Designing an antibody against a Bacillaceae acylphosphatase

This site on a Bacillaceae acylphosphatase mixes positively charged arginines, oily aromatic rings and glycine-rich backbone. A binder has to cover nonpolar surface without leaving charges or hydrogen-bonding groups stranded away from water. All structures and outcomes here are computed, and none has been tested in the laboratory.

Target: MECWLMKVYGRVQGVGFRYFTQTEALTLNINGWAKNEDDGTVTVYAIGTASSLEAFLTKVETGPPFAKVKKVTVNKQEEWTNPSTFQIR

Starting antibody Fv: VH: EVQLVESGGGLIQPGGSLRLSCSASEFDFSASYMTWVRQAPGKGLEWVSIIVPGGDAYYADSVKGRFSISRDDSRNTLYLQMNSLRAEDTAVYYCARLRNRDDNESEYSPFDIWGQGTMVTVSS VL: QSALTQPPSASGSPGQSVTISCTGTRSDVGRYNPVSWYQQHPGKAPKLIISEANKRASGVPARFSGSKSGNRASLTVSGLQTEDEADYYCSSVNALIARAVFGTGTKVTVL

Predicted starting complex, target first:
């Protein structure tokens, strides 16, 4: 189990991005959360197996149809708490 | 005042083609999600197509392959190219804006601005 | 092609309340597929009255209210007035597949 903190850049707010992310996380058994930031980015906190997180990153990089994802950065976390679900914040 | 004005409707024979236009004013058209919605006489509203900023387009199954939505951001104009027209395409065609909200409370926007519509009649 | 299900008509006397249902599948009317409501008078374009299931658009009277539970949304017009006689449509946008759907429409008659 790993924890990745992602920052998503582009046209990614107001486009159903957090809902898309939650839906993909549930399919891939990813716990965590997604949050809109004041700078127009979305922060995604994701916990799962390494293989599930790689598949999840591919989905996040694609985004939902109304979004245009420009860049995703990933920072692997050494300490984390595993929430029981995937939340929208 | 924010406005959408459709034009280009008319009478056409089955199998024909027609191009609708929708002129937008007083909002940022290039950043907007734009939509065509139609209403057959005496019937309900039916979604036809959405085009996003940057030009990606999505269609209802009933029109896919026959209709093409496009936009000219320099002229603030939305288009609907309708080919292989059928009697069941007879309707008032509305353009509408899908409101793009910036606040954290909403992930989706409603159709908040509508034009007055243009009538398309497909008849022999 | 799918549509959200609405009753074809509803009626009430002035001052009464009318409630219109809008039912879809879970993919059409879910937690993050919020329902909007539109009013259409004869010969006019639709007008947004409720967004996000329960938020009135600017200038819409307080007698219009909306709610949602599961895959069912409701529009209530309380204190019914003669100008409320119109067709009403629900709609949702599914951002996951870039599709919109409208309800079948409800004609409200003021008796």
């Amino acid at each position: 189990m790993e924890c990745w903190l992602m920052k998503v850049y582009g046209r990614v707010q107001g486009v159903g991005f957090r809902y898309f992310t939650q839906t993909e996380a549930l399919t891939l058994n990813i716990n965590g959360w997604a949050k809109n930031e004041d700078d127009g980015t979305v922060t995604v906190y994701a916990i799962g197996t390494a293989s599930s997180l790689e598949a999840f990153l591919t989905k996040v990089e694609t985004g939902p149809p109304f979004a245009k994802v420009k860049k995703v950065t990933v920072n692997k976390q050494e300490e984390w708490t595993n929430p029981s679900t995937f939340q929208i914040r | 005042e924010v406005q959408l004005v459709e034009s280009g409707g008319g009478l056409i024979q089955p199998g024909g083609s027609l191009r609708l236009s929708c002129s937008a004013s007083e909002f940022d058209f290039s950043a907007s999600y734009m939509t065509w919605v139609r209403q057959a006489p005496g019937k309900g509203l039916e979604w036809v197509s959405i085009i996003v900023p940057g030009g990606d387009a999505y269609y209802a199954d009933s029109v896919k392959g026959r209709f093409s939505i496009s936009r000219d951001d320099s002229r603030n104009t939305l288009y609907l190219q309708m080919n292989s027209l059928r009697a069941e395409d007879t309707a008032v065609y509305y353009c509408a804006r899908l409101r793009n909200r910036d606040d954290n409370e909403s992930e989706y926007s409603p159709f908040d601005i509508w034009g007055q519509g243009t009538m398309v009649t497909v008849s022999s | 092609q799918s549509a959200l299900t609405q009753p074809p008509s509803a009626s009430g006397s002035p001052g009464q309340s009318v409630t219109i249902s809008c039912t879809g599948t879970r993919s059409d009317v879910g937690r993050y597929n919020p329902v909007s409501w539109y009013q259409q008078h004869p010969g006019k374009a639709p007008k947004l009255i409720i967004s996000e299931a329960n938020k009135r658009a600017s200038g819409v009277p307080a007698r219009f209210s909306g709610s949602k539970s599961g895959n069912r949304a409701s529009l209530t017009v309380s204190g019914l007035q003669t100008e409320d006689e119109a067709d009403y449509y629900c709609s949702s946008v599914n951002a996951l597949i870039a599709r919109a759907v409208f309800g079948t429409g409800t004609k409200v008659t003021v008796l």

Heavy-chain and light-chain residues carry H: and L:, and target residues have no prefix. Numbering is sequential along each chain. Each design is made from, and compared with, the best so far, called the template.

1. H:Asn104 grazes Arg18 and Asn36, while L:Leu96 packs against Tyr19 and Phe20. Is the design with H:N104S and L:L96Y predicted to be better, worse or tied? Prediction: far worse. No reliable binding arrangement emerges, so contacts cannot explain the result. Tyrosine may be too bulky here, but either change could be responsible.

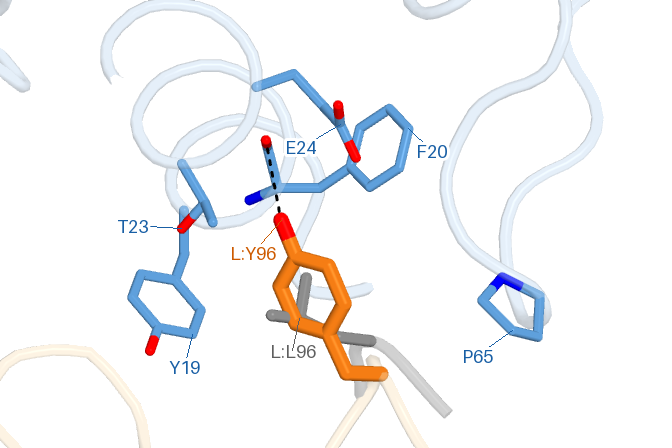
L:L96Y near Tyr19 and Phe20, with the old side chain gray, the new one orange and target residues blue. Each close-up shows one of several predicted models, with close polar atoms joined by dashes; the text follows the consensus of the predictions, so the two can differ.

2. H:Asn100 brushes Gly14, H:Asn104 brushes Arg18 and Asn36, and H:Pro110 has no steady contact. What happens to predicted binding with H:N100L, H:N104I and H:P110T? Prediction: it increases, and this design becomes the template. H:Leu100 packs against Val15 and Phe66, H:Ile104 meets Arg89, and H:Thr110 makes no lasting contact. The added nonpolar packing probably helps, though no change is tested alone.

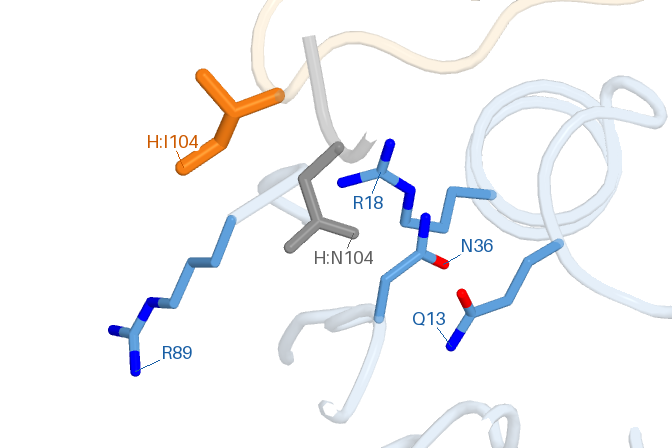
H:N104I with Gln13, Arg18, Asn36 and Arg89.

3. H:Arg101 skims Gly14, L:Leu96 rests on Tyr19 and Phe20, and L:Ile97 skims Pro65. Is predicted binding gained or reduced with H:R101G, L:L96P and L:I97K? Prediction: reduced. H:Gly101 still skims Gly14, L:Pro96 packs only on Tyr19, and L:Lys97 has no steady partner. H:Leu100 also loses Val15, and H:Asp102 its bonds to Gly14 and Arg18. Flexible glycine and rigid proline may reshape both loops.

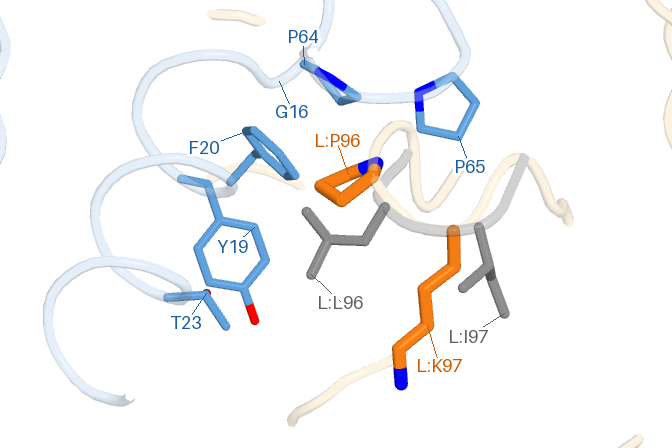
L:L96P and L:I97K near Tyr19, Phe20 and Pro65.

4. H:Leu98 and L:Val93 both press on Phe66, and H:Arg101 grazes Gly14. Is the design with H:L98N, H:R101S and L:V93F expected to bind less well than the template? Prediction: yes, much less well. L:Phe93 touches Phe66, but H:Asn98 and H:Ser101 have no steady contacts. H:Tyr33 loses its hydrogen bonds to Arg11 and Phe66, and new salt bridges from H:Asp56 to Arg11 and Lys68 do not compensate. The pocket around Phe66 seems disturbed.

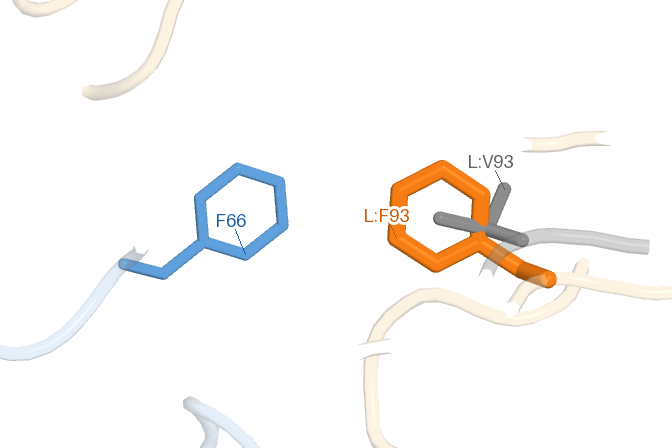
L:V93F beside Phe66.

5. H:Asp103 hydrogen-bonds to Arg18 through its backbone, L:Tyr32 lies against Tyr19 and Ile88, and L:Leu96 against Tyr19 and Phe20. Do H:D103N, L:Y32A and L:L96E make the prediction better, worse or tied? Prediction: far worse. H:Asn103 keeps the backbone bond, but L:Ala32 loses Ile88. L:Glu96 trades Tyr19 for a hydrogen bond to Thr23 while staying on Phe20. Removing a ring and putting charge against this aromatic patch are both plausible costs.

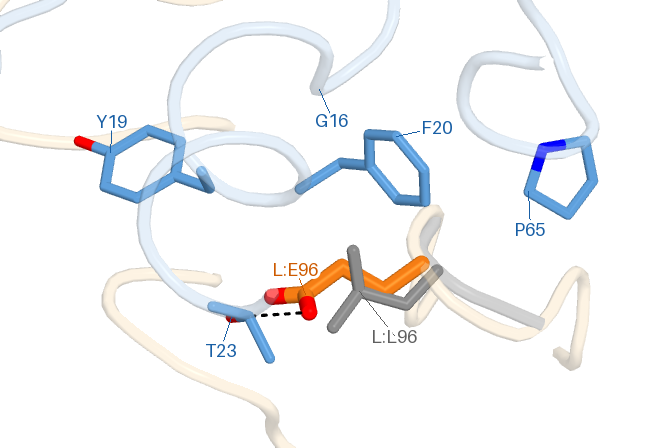
L:L96E near Tyr19, Phe20 and Thr23.

6. H:Tyr33 packs on Phe66 and hydrogen-bonds to its backbone and to Arg11. H:Ile104 touches Arg89, and L:Tyr32 touches Tyr19 and Ile88. How does predicted binding respond to H:Y33Q, H:I104E and L:Y32F? Prediction: it decreases. H:Gln33 keeps the packing but neither bond, and H:Glu104 merely brushes Arg18. L:Phe32 retains both partners, so the heavy-chain changes are the likelier cause.

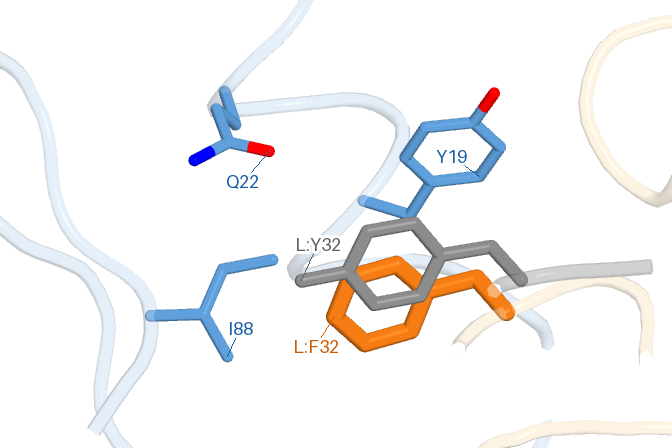
L:Y32F with Tyr19, Gln22 and Ile88.

7. H:Tyr33 engages Arg11 and Phe66, H:Leu98 packs on Phe66, and H:Ile104 on Arg89. Do H:Y33H, H:L98P and H:I104L raise or lower predicted binding? Prediction: they lower it sharply. H:His33 only grazes Gly14 and Val15, H:Leu104 grazes Gly14 and Arg18, and H:Pro98 has no steady contact. L:Val93 also leaves Phe66, suggesting that the pocket no longer holds that ring.

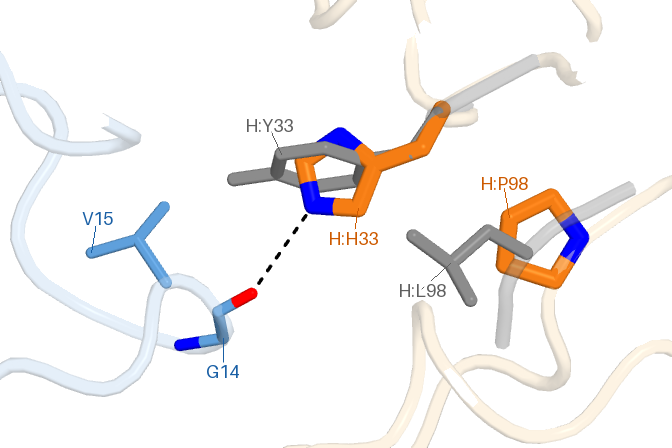
H:Y33H and H:L98P near Gly14 and Val15, with the old binder laid onto the new pose.

8. H:Ile50 and H:Leu98 both sit against Phe66. Is the design with H:I50V and H:L98T expected to bind less well than the template? Prediction: yes, far less well. H:Val50 still reaches the ring, but H:Thr98 does not. Asparagine, proline and threonine all lose this contact, which suggests that leucine's nonpolar reach matters, although each comes with other changes.

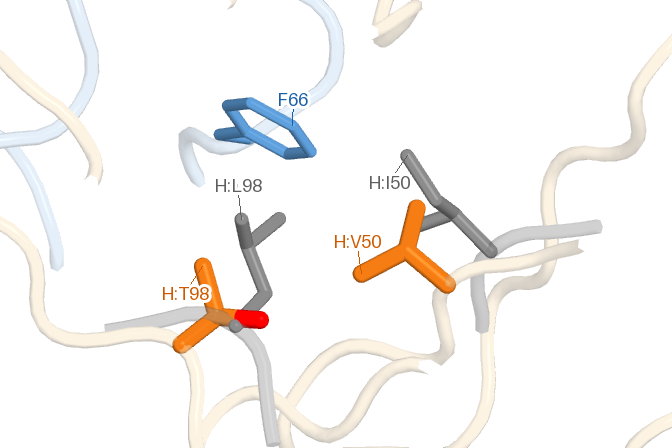
H:I50V and H:L98T around Phe66.

9. H:Asp102 lies against Gly14, hydrogen-bonds to its backbone and to Asn36, and forms a salt bridge with Arg18. L:Ala95 touches Phe66. Is the prediction for H:D102A with L:A95L better, worse or a tie? Prediction: better, making this the template. H:Ala102 barely reaches those partners, while L:Leu95 spans Val15, Gly16 and Phe66. H:Glu107 gains a hydrogen bond to the Val15 backbone, and H:Ile104 trades Arg89 for a backbone bond to Arg18. Fuller packing and these new bonds may outweigh the aspartate's lost contacts.

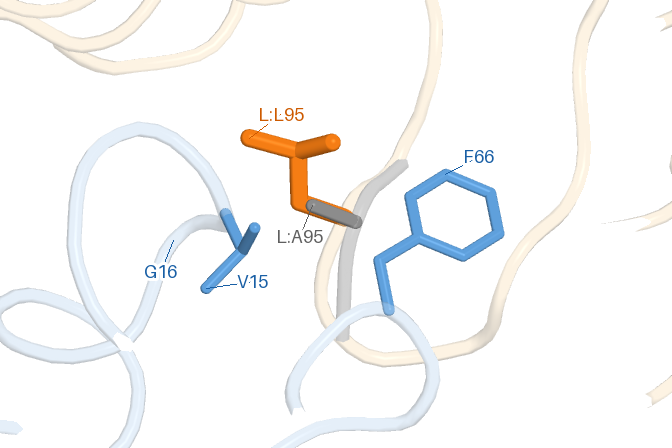
L:A95L with Val15, Gly16 and Phe66.

10. H:Tyr33 engages Arg11 and Phe66, and H:Pro53 rests on Arg11. H:Tyr58 covers Pro65 and Phe66 and hydrogen-bonds to the Pro65 backbone. What do H:Y33L, H:P53Y and H:Y58H do to predicted binding? Prediction: it decreases. H:Tyr53 still meets Arg11, but H:Leu33 keeps only its Phe66 packing and H:His58 has no steady contact. H:Glu107 also loses some hold on Val15 and Gly16. Replacing both original tyrosines probably loosens the fit.

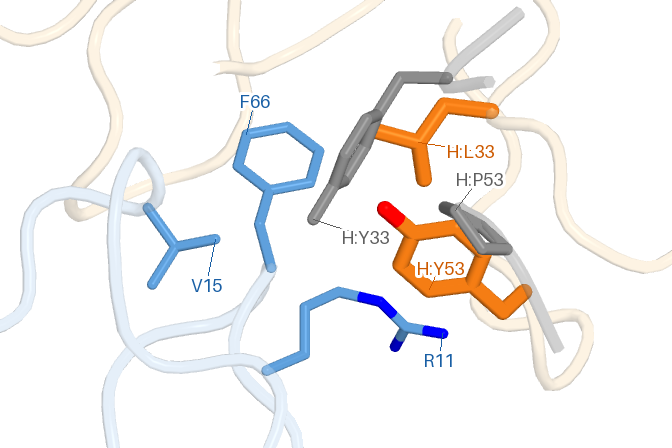
H:Y33L and H:P53Y near Arg11, Val15 and Phe66.

11. H:Tyr33 bridges Arg11 and Phe66, while L:Ile97 brushes Pro65. Is predicted binding gained or reduced with H:Y33R and L:I97P? Prediction: greatly reduced. The complex settles into no dependable arrangement. Repulsion between H:Arg33 and Arg11 is plausible, as is loop distortion by proline, but no contacts distinguish the two.

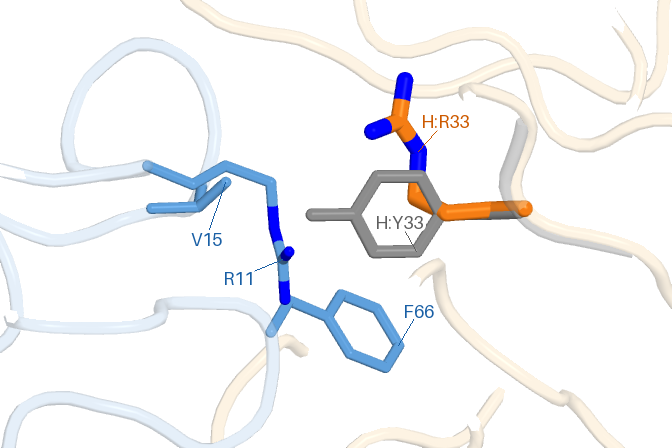
H:Y33R near Arg11, Val15 and Phe66, with the variant laid onto the template's pose.

12. H:Tyr33 hydrogen-bonds to Arg11 and the Phe66 backbone, and L:Leu96 packs on Tyr19 and Phe20. H:Glu107 lies against Gly14 and Gly16, bonds to the Val15 and Gly16 backbone, and pairs with Arg18. Is the design with H:Y33F, H:E107D and L:L96M expected to bind less well than the template? Prediction: no, it binds better and becomes the template. H:Phe33 packs on Arg11 and Phe66, so the hydroxyl appears dispensable. H:Asp107 keeps the salt bridge and the Gly16 bond, and L:Met96 adds Gly16 and Pro64. H:Ile104 regains Arg89, and the H:Ser106 backbone bonds to Arg18. The fit may be snugger, but the credit cannot be divided.

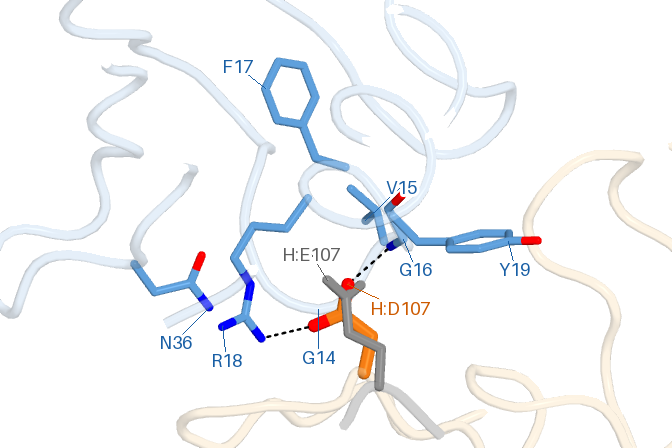
H:E107D with Gly14, Val15, Gly16 and Arg18.

13. H:Pro53 bonds to Arg11 through its backbone, H:Tyr108 grazes Gly14, and L:Ile97 grazes Pro65. Do H:P53V, H:Y108Q and L:I97L give a better, worse or tied prediction? Prediction: roughly a tie, so the template stays. Each replacement repeats the old contact, probably because these side chains contribute little directly. Elsewhere, H:Ala102 gains Gln13, while H:Ile104 loses Arg89 and H:Ser106 loses Arg18.

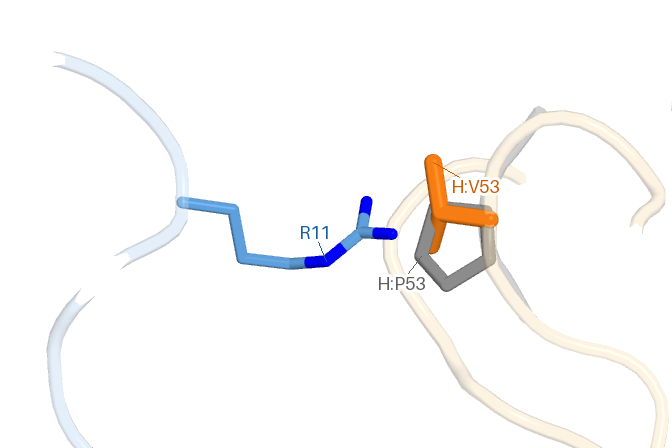
H:P53V beside Arg11.

14. The H:Asp103 backbone bonds to Arg18, H:Asp107 holds Gly14, Gly16 and Arg18, and L:Leu95 covers Val15, Gly16 and Phe66. What happens to predicted binding with H:D103E, H:D107L and L:L95S? Prediction: it falls steeply. H:Glu103 only brushes Arg18, H:Leu107 loses the salt bridge and hydrogen bond, and L:Ser95 keeps just Phe66. Leucine cannot satisfy an arginine or a backbone NH, and serine fills less space, so both changes probably contribute.

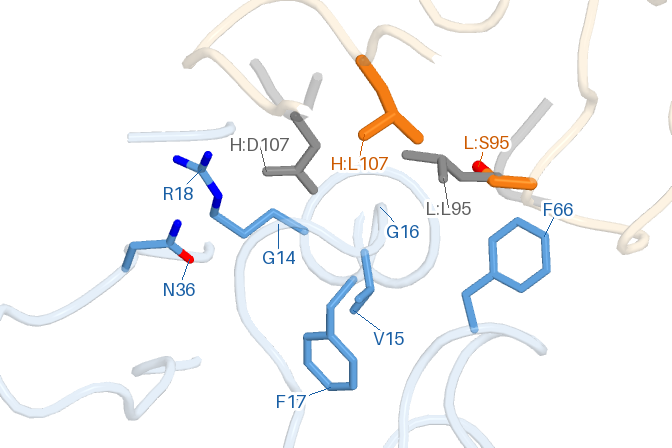
L:L95S and H:D107L near Val15, Gly16, Arg18 and Phe66.

15. The H:Ser106 backbone bonds to Arg18, and L:Met96 touches Gly16, Tyr19, Phe20 and Pro64. Is predicted binding gained or reduced with H:S106G and L:M96L? Prediction: neither; it is about the same, and the template stays. H:Gly106 keeps the bond, which needs no side chain. L:Leu96 packs only on Tyr19 and Phe20, suggesting that methionine's extra reach matters little.

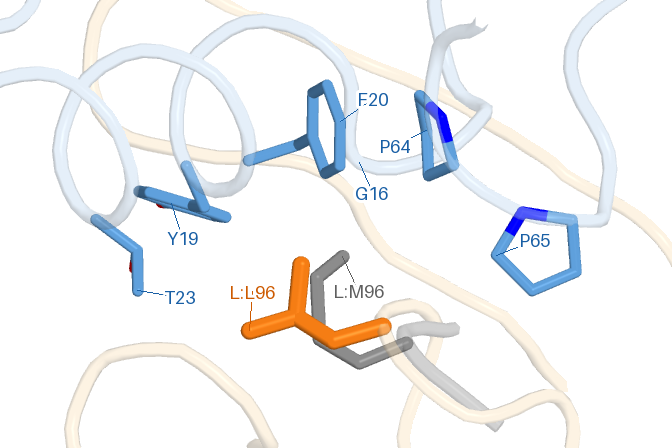
L:M96L with Gly16, Tyr19, Phe20 and Pro64.

The best overall is design 12, predicted to bind far better than the start, with a confidently modelled interface. It carries H:Y33F, H:N100L, H:D102A, H:N104I, H:E107D, H:P110T, L:A95L and L:L96M.

Final antibody Fv: VH: EVQLVESGGGLIQPGGSLRLSCSASEFDFSASFMTWVRQAPGKGLEWVSIIVPGGDAYYADSVKGRFSISRDDSRNTLYLQMNSLRAEDTAVYYCARLRLRADIESDYSTFDIWGQGTMVTVSS VL: QSALTQPPSASGSPGQSVTISCTGTRSDVGRYNPVSWYQQHPGKAPKLIISEANKRASGVPARFSGSKSGNRASLTVSGLQTEDEADYYCSSVNLMIARAVFGTGTKVTVL

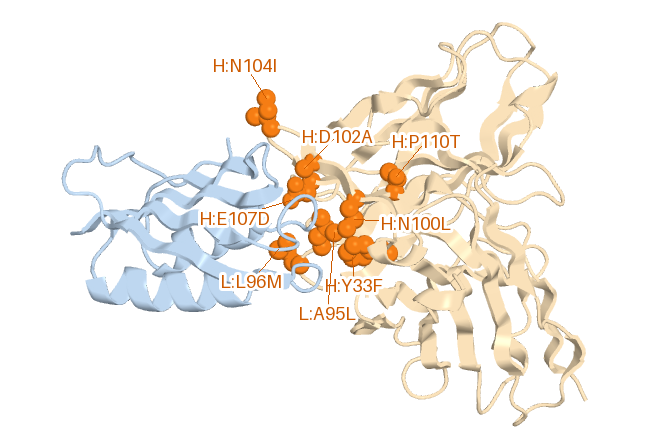
The final complex, with the target pale blue, the binder pale orange and side chains that differ from the start as orange spheres.

What does this target want? Because the changes come in groups, preferences at single positions are inferences. The predictions favor a nonpolar enclosure for Pro65 and Phe66, built from phenylalanine or tyrosine at H:33, tyrosine at H:58, and aliphatic side chains at H:50, H:52, L:95 and L:98. Leucine is favored at H:98, even though it is not among the final design's steady contacts. Tyr19 and Phe20 suit leucine or methionine at L:96, with a ring at L:32 covering Tyr19 and Ile88.

The Gly14 to Arg18 stretch favors an acid at H:107, supported by backbone hydrogen bonds from the same loop to Arg18, while the acid at H:102 appears expendable. The predictions argue against shrinking the side chains around Phe66 or making them more polar, placing a positive charge beside Arg11 at H:33, putting tyrosine, proline or glutamate at L:96, and removing the acid at H:107.